# Fitting a minibinder to a DUF305 protein

The surface covered by this binder is mostly helical and rich in methionine, with histidines and charged side chains among its nonpolar patches. It belongs to a DUF305 domain-containing protein from Comamonadaceae. The 78-residue binder meets it mainly through its first and third helices.

Target sequence: MKGAGMDQSMPHGKMDMKAMMKENNDKMASAPMSGNPDVDFAQMMRVHHQGAIDMAQAQLRDGKDPKMLKMAKDIVAAQKKEIAELDAFLARSGKTPAAPTK

Starting binder: MISRALLRFHARAQRRAQRAVSIALDDDASDDDKDDAERELEELIREVSRFRGDPLGRSQVRWLRFQLAWARAYRRSA

Here is the predicted structure of the unmutated complex.
């Protein structure tokens, strides 16, 4: 019998977190730069914050530790607020976020 | 206003954090290496905290603290 998939629930969230962290760092490091340092900073920070939200939400779905869940909630709230500020700055600078979801 | 040097510093700090967490999550790493990885994360928190007036610095400290807590929780459950 192949595919004893019931055991796949054991620490997939941990491996997903490592992969999500690497992907987010690679996006931050390899993103093309506009040459405007304020725009480049804001766009890099937006990529960082979206990755942090995604990872914190995975913790909220899969995690059980009450302190880690509280920290994850605080991260989501803070990072969403900062993304709104970054998006407002980018809009005033004539740029839109790299991942439009219109 | 953030400079290009400060931007590179924060990007490099995030890369250092990823490497440290990867070691802490590596079941084949020694306890000494995992201890060193947690100390690296603590040092990164101190280094980035020097930029508390910078929104990027404050956000990165919050994130680094989460990564350290997550790595410790993983290590206890492993």
């Amino acid at each position: 019998m192949k595919g004893a998939g019931m055991d796949q629930s054991m620490p997939h969230g941990k491996m997903d977190m490592k992969a999500m962290m690497k992907e987010n760092n690679d996006k931050m490091a390899s993103a093309p730069m506009s040459g405007n340092p304020d725009v480049d900073f804001a766009q890099m920070m937006r990529v960082h914050h979206q990755g942090a939200i995604d990872m914190a939400q995975a913790q909220l779905r899969d995690g059980k530790d009450p302190k880690m869940l509280k920290m994850a909630k605080d991260i989501v709230a803070a990072q969403k607020k900062e993304i709104a500020e970054l998006d407002a700055f980018l809009a005033r600078s004539g740029k839109t976020p790299a991942a439009p979801t219109k | 206003m953030i400079s290009r040097a400060l931007l590179r510093f924060h990007a490099r700090a995030q890369r250092r954090a990823q490497r440290a967490v990867s070691i802490a999550l590596d079941d084949d790493a020694s306890d000494d290496d995992k201890d060193d990885a947690e100390r690296e994360l603590e040092e990164l928190i101190r280094e980035v905290s020097r930029f508390r007036g910078d929104p990027l610095g404050r956000s990165q400290v919050r994130w680094l603290r989460f990564q350290l807590a997550w790595a410790r929780a993983y290590r206890r459950s492993a």

All structures and outcomes here come from a computer model and remain unverified by experiment. Every substitution is in the binder, and each mutant is built from, and compared with, the running best.

## 1. Met1Gly

The Met1Gly variant brings no predicted gain or loss, so the running best stands. The terminal methionine only grazes target Asp38, and glycine makes no lasting contact. There is apparently little here to lose.

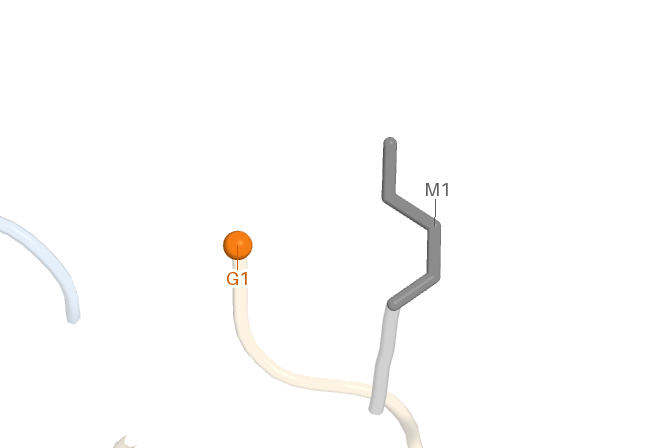
Met1Gly, with the old binder laid onto the new pose and no target residue near enough to draw; close-ups show old side chains gray, new ones orange and target residues blue. Here and below, any dashes link polar atoms that lie close in one sampled model; some don't hold up in repeat predictions, and the text doesn't count them.

## 2. Arg4Pro + Arg62Trp + Ser77Gly

The Arg4Pro + Arg62Trp + Ser77Gly change seems to hurt predicted binding and is discarded. Originally, Arg4 brushes target Gly35 and Pro37, Arg62 rests on target Ile75 and Ala78, and Ser77 hydrogen-bonds to target Lys14. The mutant cannot be placed reliably. Proline and glycine can both destabilize helices, but the cause is unresolved.

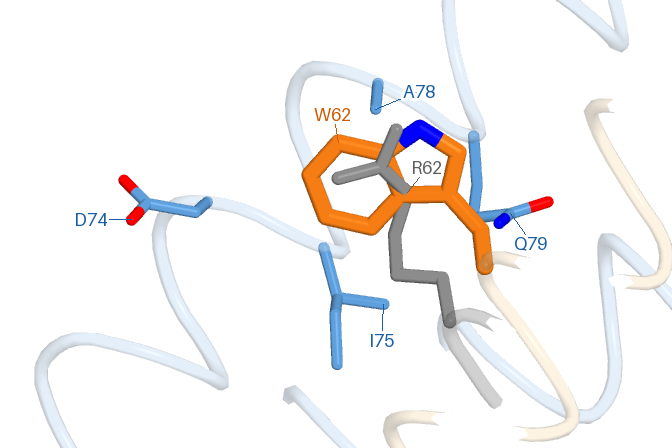
Arg62Trp beside target Asp74, Ile75, Ala78 and Gln79.

## 3. Arg15Gln + Ser22Ala + Leu56Phe

When introduced into this binder, Arg15Gln + Ser22Ala + Leu56Phe improves predicted binding, giving a new running best. In the binder's loop, Leu56 touches target Phe41 and Met45, whereas the broader phenylalanine spans Met45, Glu82 and Leu86. Position 15 trades a glancing contact with target Asn25 for packing against Met44, and position 22 has no steady partner either way. Added packing plausibly explains the shared gain.

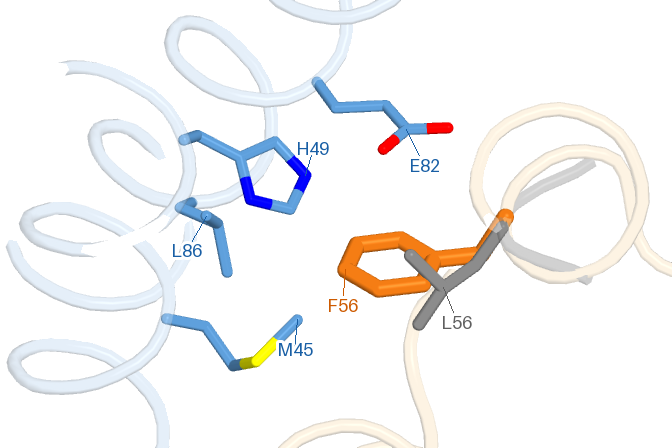
Leu56Phe near target Met45, His49, Glu82 and Leu86, with the old binder laid onto the new pose.

## 4. Trp63Phe

The Trp63Phe complex is predicted to hold about as tightly as the running best, so tryptophan stays. Phenylalanine keeps the third helix against target His48, Ala52 and Ile75, but loses the Met55 contact and the hydrogen bond to His48. A smaller aromatic ring appears sufficient.

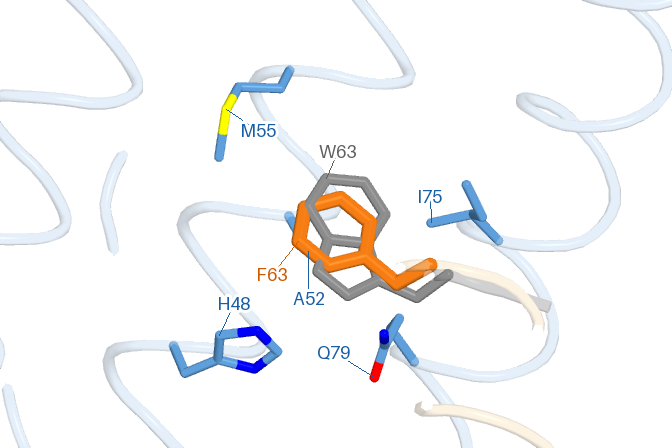
Trp63Phe among target His48, Ala52, Met55, Ile75 and Gln79.

## 5. Val21Ile + Phe56Leu + Phe66Gly + Trp70Tyr

The Val21Ile + Phe56Leu + Phe66Gly + Trp70Tyr variant is dropped, with far worse predicted binding and no dependable pose. It alters the contact with target Met21, undoes the enlargement at binder position 56, and shrinks the ring beside target Met17 and Met68. Glycine also removes a ring lying against target Met17, Gln59, Met68, Met71 and Ile75. That loss is a likely culprit, though it is not isolated.

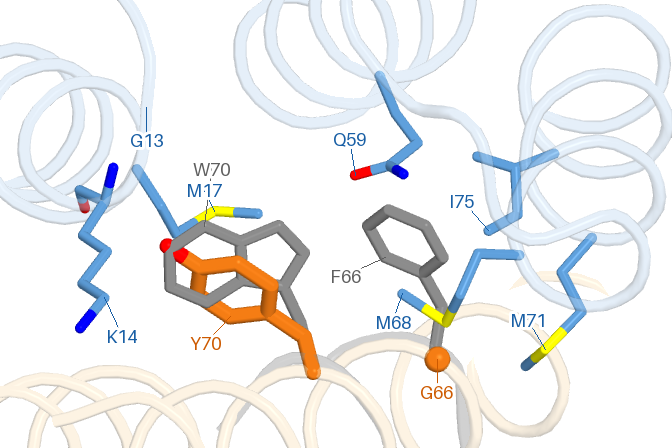
Trp70Tyr and Phe66Gly near target Met17, Gln59, Met68, Met71 and Ile75, with the mutant laid onto the earlier pose.

## 6. Leu7Met + Ala11Leu + Gln14Asn

The Leu7Met + Ala11Leu + Gln14Asn change seems to help predicted binding and is carried forward. Along the first helix, Met7 keeps target Phe41 and exchanges Ala42 and Met45 for Met33, Asp40 and Met44. Position 11 moves from target Phe41 and Met45 to Met28 and Met44, while position 14 switches its hydrogen bond from target His48 to Asn25. Longer nonpolar side chains may fit better among these flexible methionines.

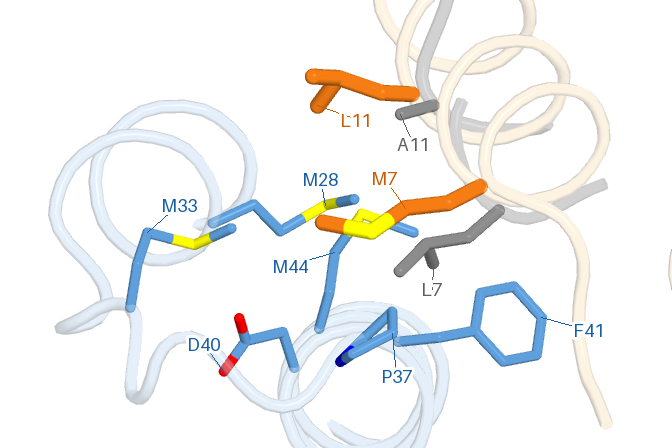
Leu7Met and Ala11Leu near target Met28, Met33, Phe41 and Met44, with the old binder laid onto the new pose.

## 7. Phe56Lys

In this binder, Phe56Lys impairs predicted binding and is rejected. Lysine forms a salt bridge with target Glu82 but abandons the ring's packing on Phe41, Met45 and Leu86. The pose shifts, and binder Leu6 and Met7 lose contacts. An ion pair seems a poor replacement for covering this nonpolar patch.

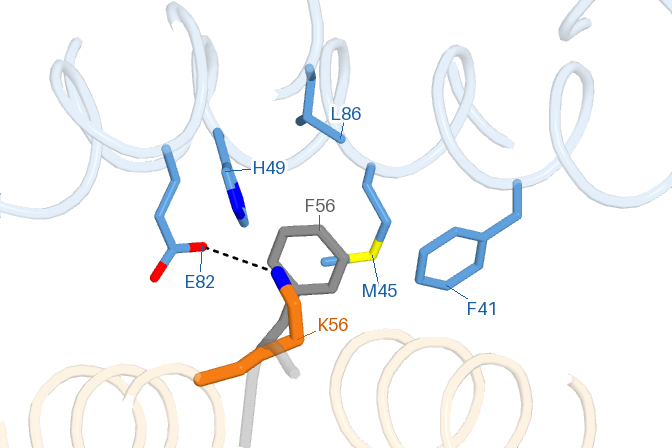
Phe56Lys beside target Phe41, Met45, Glu82 and Leu86.

## 8. Gln15Met + Gln18His + Val21Asn

The Gln15Met + Gln18His + Val21Asn complex is predicted to be looser than the running best, which is retained. Local contacts scarcely change: position 15 skims target Asn25, position 18 hydrogen-bonds to it, and positions 18 and 21 touch target Met21. They do not explain the outcome. Polar asparagine may suit methionine poorly, and binder Leu6 and Met7 again lose packing.

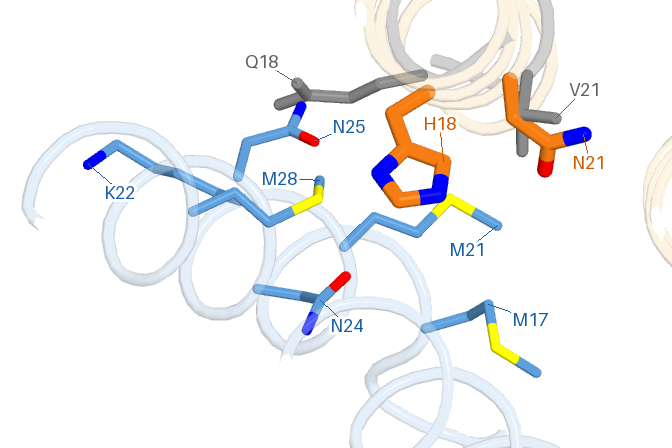
Gln18His and Val21Asn near target Met21, Lys22 and Asn25.

## 9. Ser59Ala

The Ser59Ala variant is set aside, as its predicted binding is weaker. Serine hydrogen-bonds to target Glu82, whereas alanine only brushes His49, Gln79 and Glu82. The missing hydroxyl probably matters because it gives the carboxylate a partner.

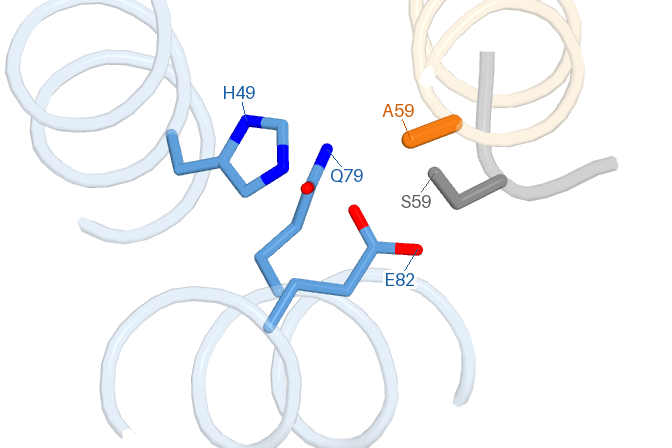
Ser59Ala beside target His49, Gln79 and Glu82.

## 10. Leu6Val

The Leu6Val change appears to hurt modelled binding, so leucine remains. Both side chains touch target Phe41, and the contacts offer no clear explanation. Valine's shorter reach and lower helix propensity may contribute, as may binder Phe56 losing target Met45.

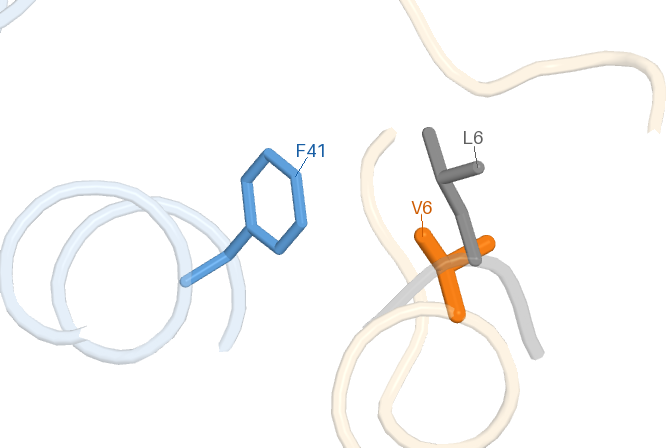
Leu6Val against target Phe41.

## 11. Trp70Tyr

Introduced alone, Trp70Tyr improves predicted binding and joins the running best. Tyrosine preserves packing on target Met17 and Met68, gives up Lys14, and hydrogen-bonds to the backbone of Gly13 in place of Gln59. A smaller ring with a polar tip seems to suit this site. Mutant 5 contained the same substitution, showing how a combination can conceal a useful member.

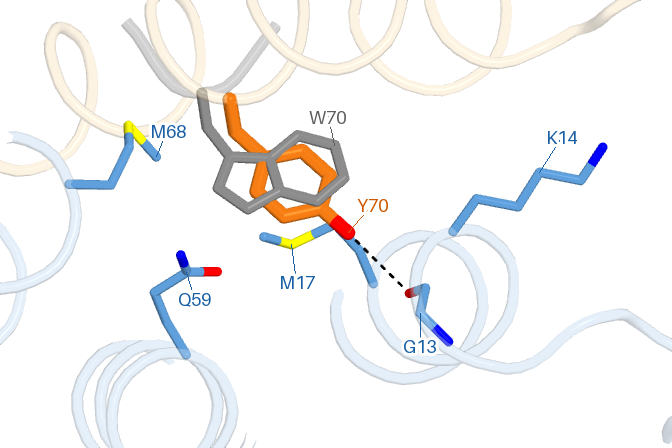
Trp70Tyr near target Gly13, Lys14, Met17, Gln59 and Met68.

## 12. Gln15Arg

The Gln15Arg complex is predicted to be tighter than the running best and replaces it. Glutamine now barely reaches target Asn25, while arginine lies against it and forms a salt bridge with Asp26. The starting binder also had Arg15, without that bridge, so its value probably depends on how the surrounding helix sits.

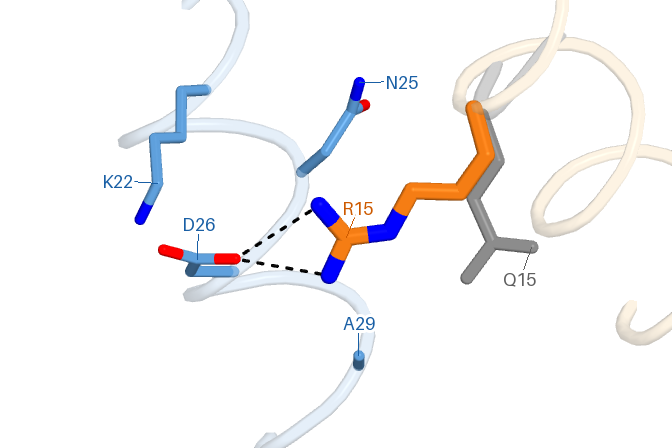
Gln15Arg near target Lys22, Asn25, Asp26 and Ala29.

## 13. Gln18Glu + Gln60Leu + Trp63Phe

The Gln18Glu + Gln60Leu + Trp63Phe variant is a keeper, with better predicted binding. Glu18 preserves glutamine's hydrogen bond to target Asn25 and its packing on Met21 and Lys22. Leu60 forfeits a hydrogen bond to target His48, and Phe63 keeps target Ala52 and Met55 but loses Ile75. These contacts do not explain the gain, although glutamate's negative charge may complement target Lys22.

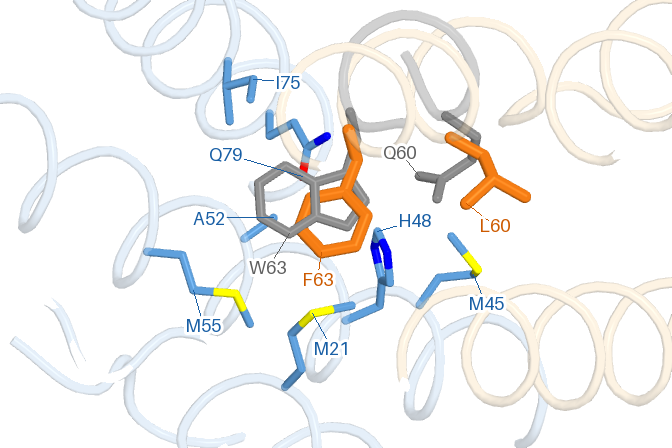
Trp63Phe and Gln60Leu near target His48, Ala52, Met55 and Ile75.

## 14. Gln67Val

The Gln67Val change seems to do nothing to predicted binding, and glutamine is kept. Glutamine touches target Met17 and Met21, while valine reaches only Met21. Greater hydrophobicity may offset the shorter reach.

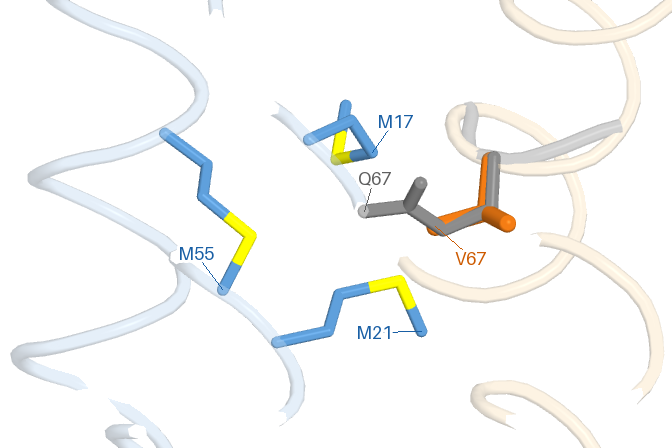
Gln67Val beside target Met17, Met21 and Met55.

## 15. Met1Ser + Arg4Tyr + Val21Phe + Ala71Gly

Together, Met1Ser + Arg4Tyr + Val21Phe + Ala71Gly improve predicted binding and are adopted. Where Arg4 skims a target loop, tyrosine packs against Met33, Pro37 and Asp40 and hydrogen-bonds to Asp40. Phe21 extends valine's contact with target Met21 to Met17 and Met55. Position 1 still touches target Pro37, and position 71 still lacks a steady partner. The new rings are the likeliest contributors, though neither is tested alone.

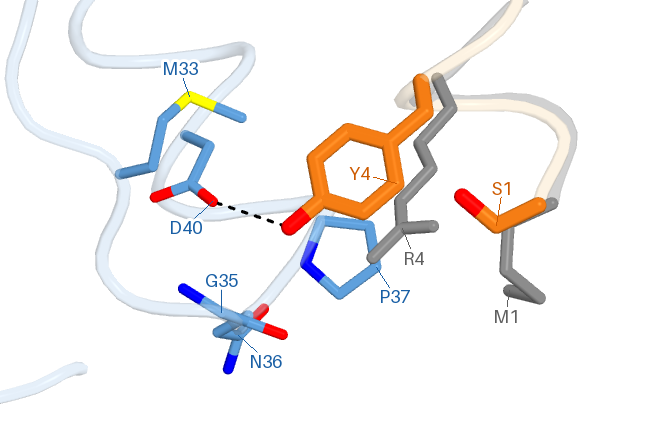
Arg4Tyr and Met1Ser near target Met33, Gly35, Pro37 and Asp40.

## 16. Arg62Asn + Phe66Thr + Tyr70Phe

The Arg62Asn + Phe66Thr + Tyr70Phe complex is predicted to be less tight than the running best and is discarded. Arg62 lies along target Asp74, Ile75 and Ala78, but asparagine scarcely meets Ile75. Thr66 keeps target Ile75 and loses Gln59, Met68 and Met71. Phe70 preserves tyrosine's packing, so the shortened side chains at 62 and 66 are the stronger suspects.

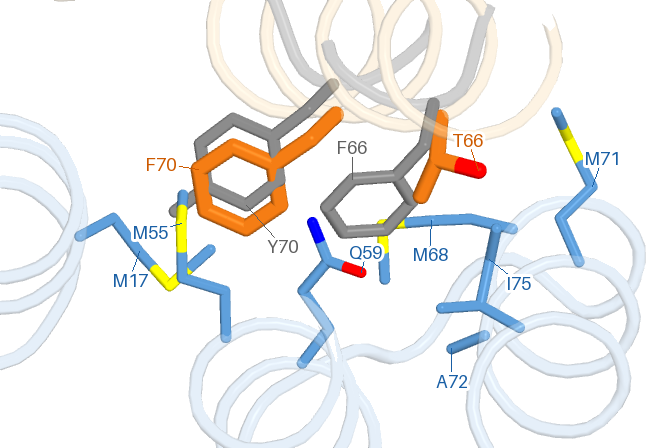
Tyr70Phe and Phe66Thr near target Met17, Gln59, Met68, Met71 and Ile75.

## What this target asks of a binder

The best design overall is mutant 15, which has a confidently modelled interface and is predicted to bind far better than the starting binder.

Final binder: SISYALMRFHLRANRRAERAFAIALDDDASDDDKDDAERELEELIREVSRFRGDPFGRSLVRFLRFQLAYGRAYRRSA

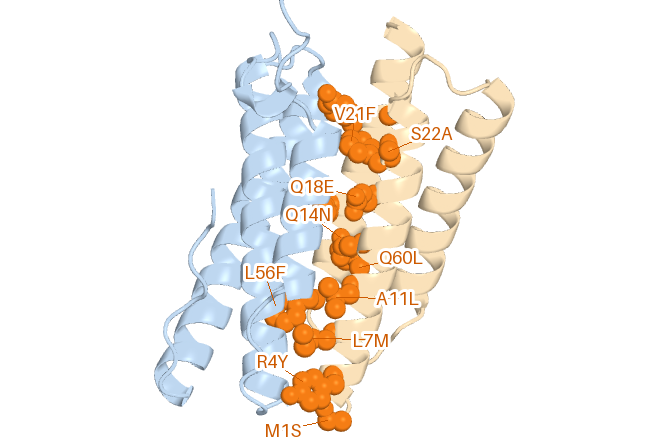
The final complex, with the target pale blue, the binder pale orange and side chains that differ from the start shown as orange spheres.

The predictions favor broad nonpolar coverage of the target's methionines. On the first helix, binder Tyr4, Leu6, Met7 and Leu11 cover the patch around target Met28, Met33, Phe41 and Met44, while Phe21 meets Met17, Met21 and Met55. Binder Phe56 covers target Phe41, Met45 and Leu86. On the third helix, Phe66 and Tyr70 cover the region around target Met68, and either aromatic ring tried serves at position 63. Several of these preferences rest on combined substitutions.

Polar side chains are favored where they have specific partners: binder Ser59 with target Glu82, Arg15 with target Asp26, and Glu18 with target Asn25. A long side chain at binder position 62 appears useful along target Ile75 and Ala78.

The predictions argue against lysine at binder position 56, alanine at 59 and valine at 6. Less directly, they also discourage small side chains at 66 and proline in the first helix.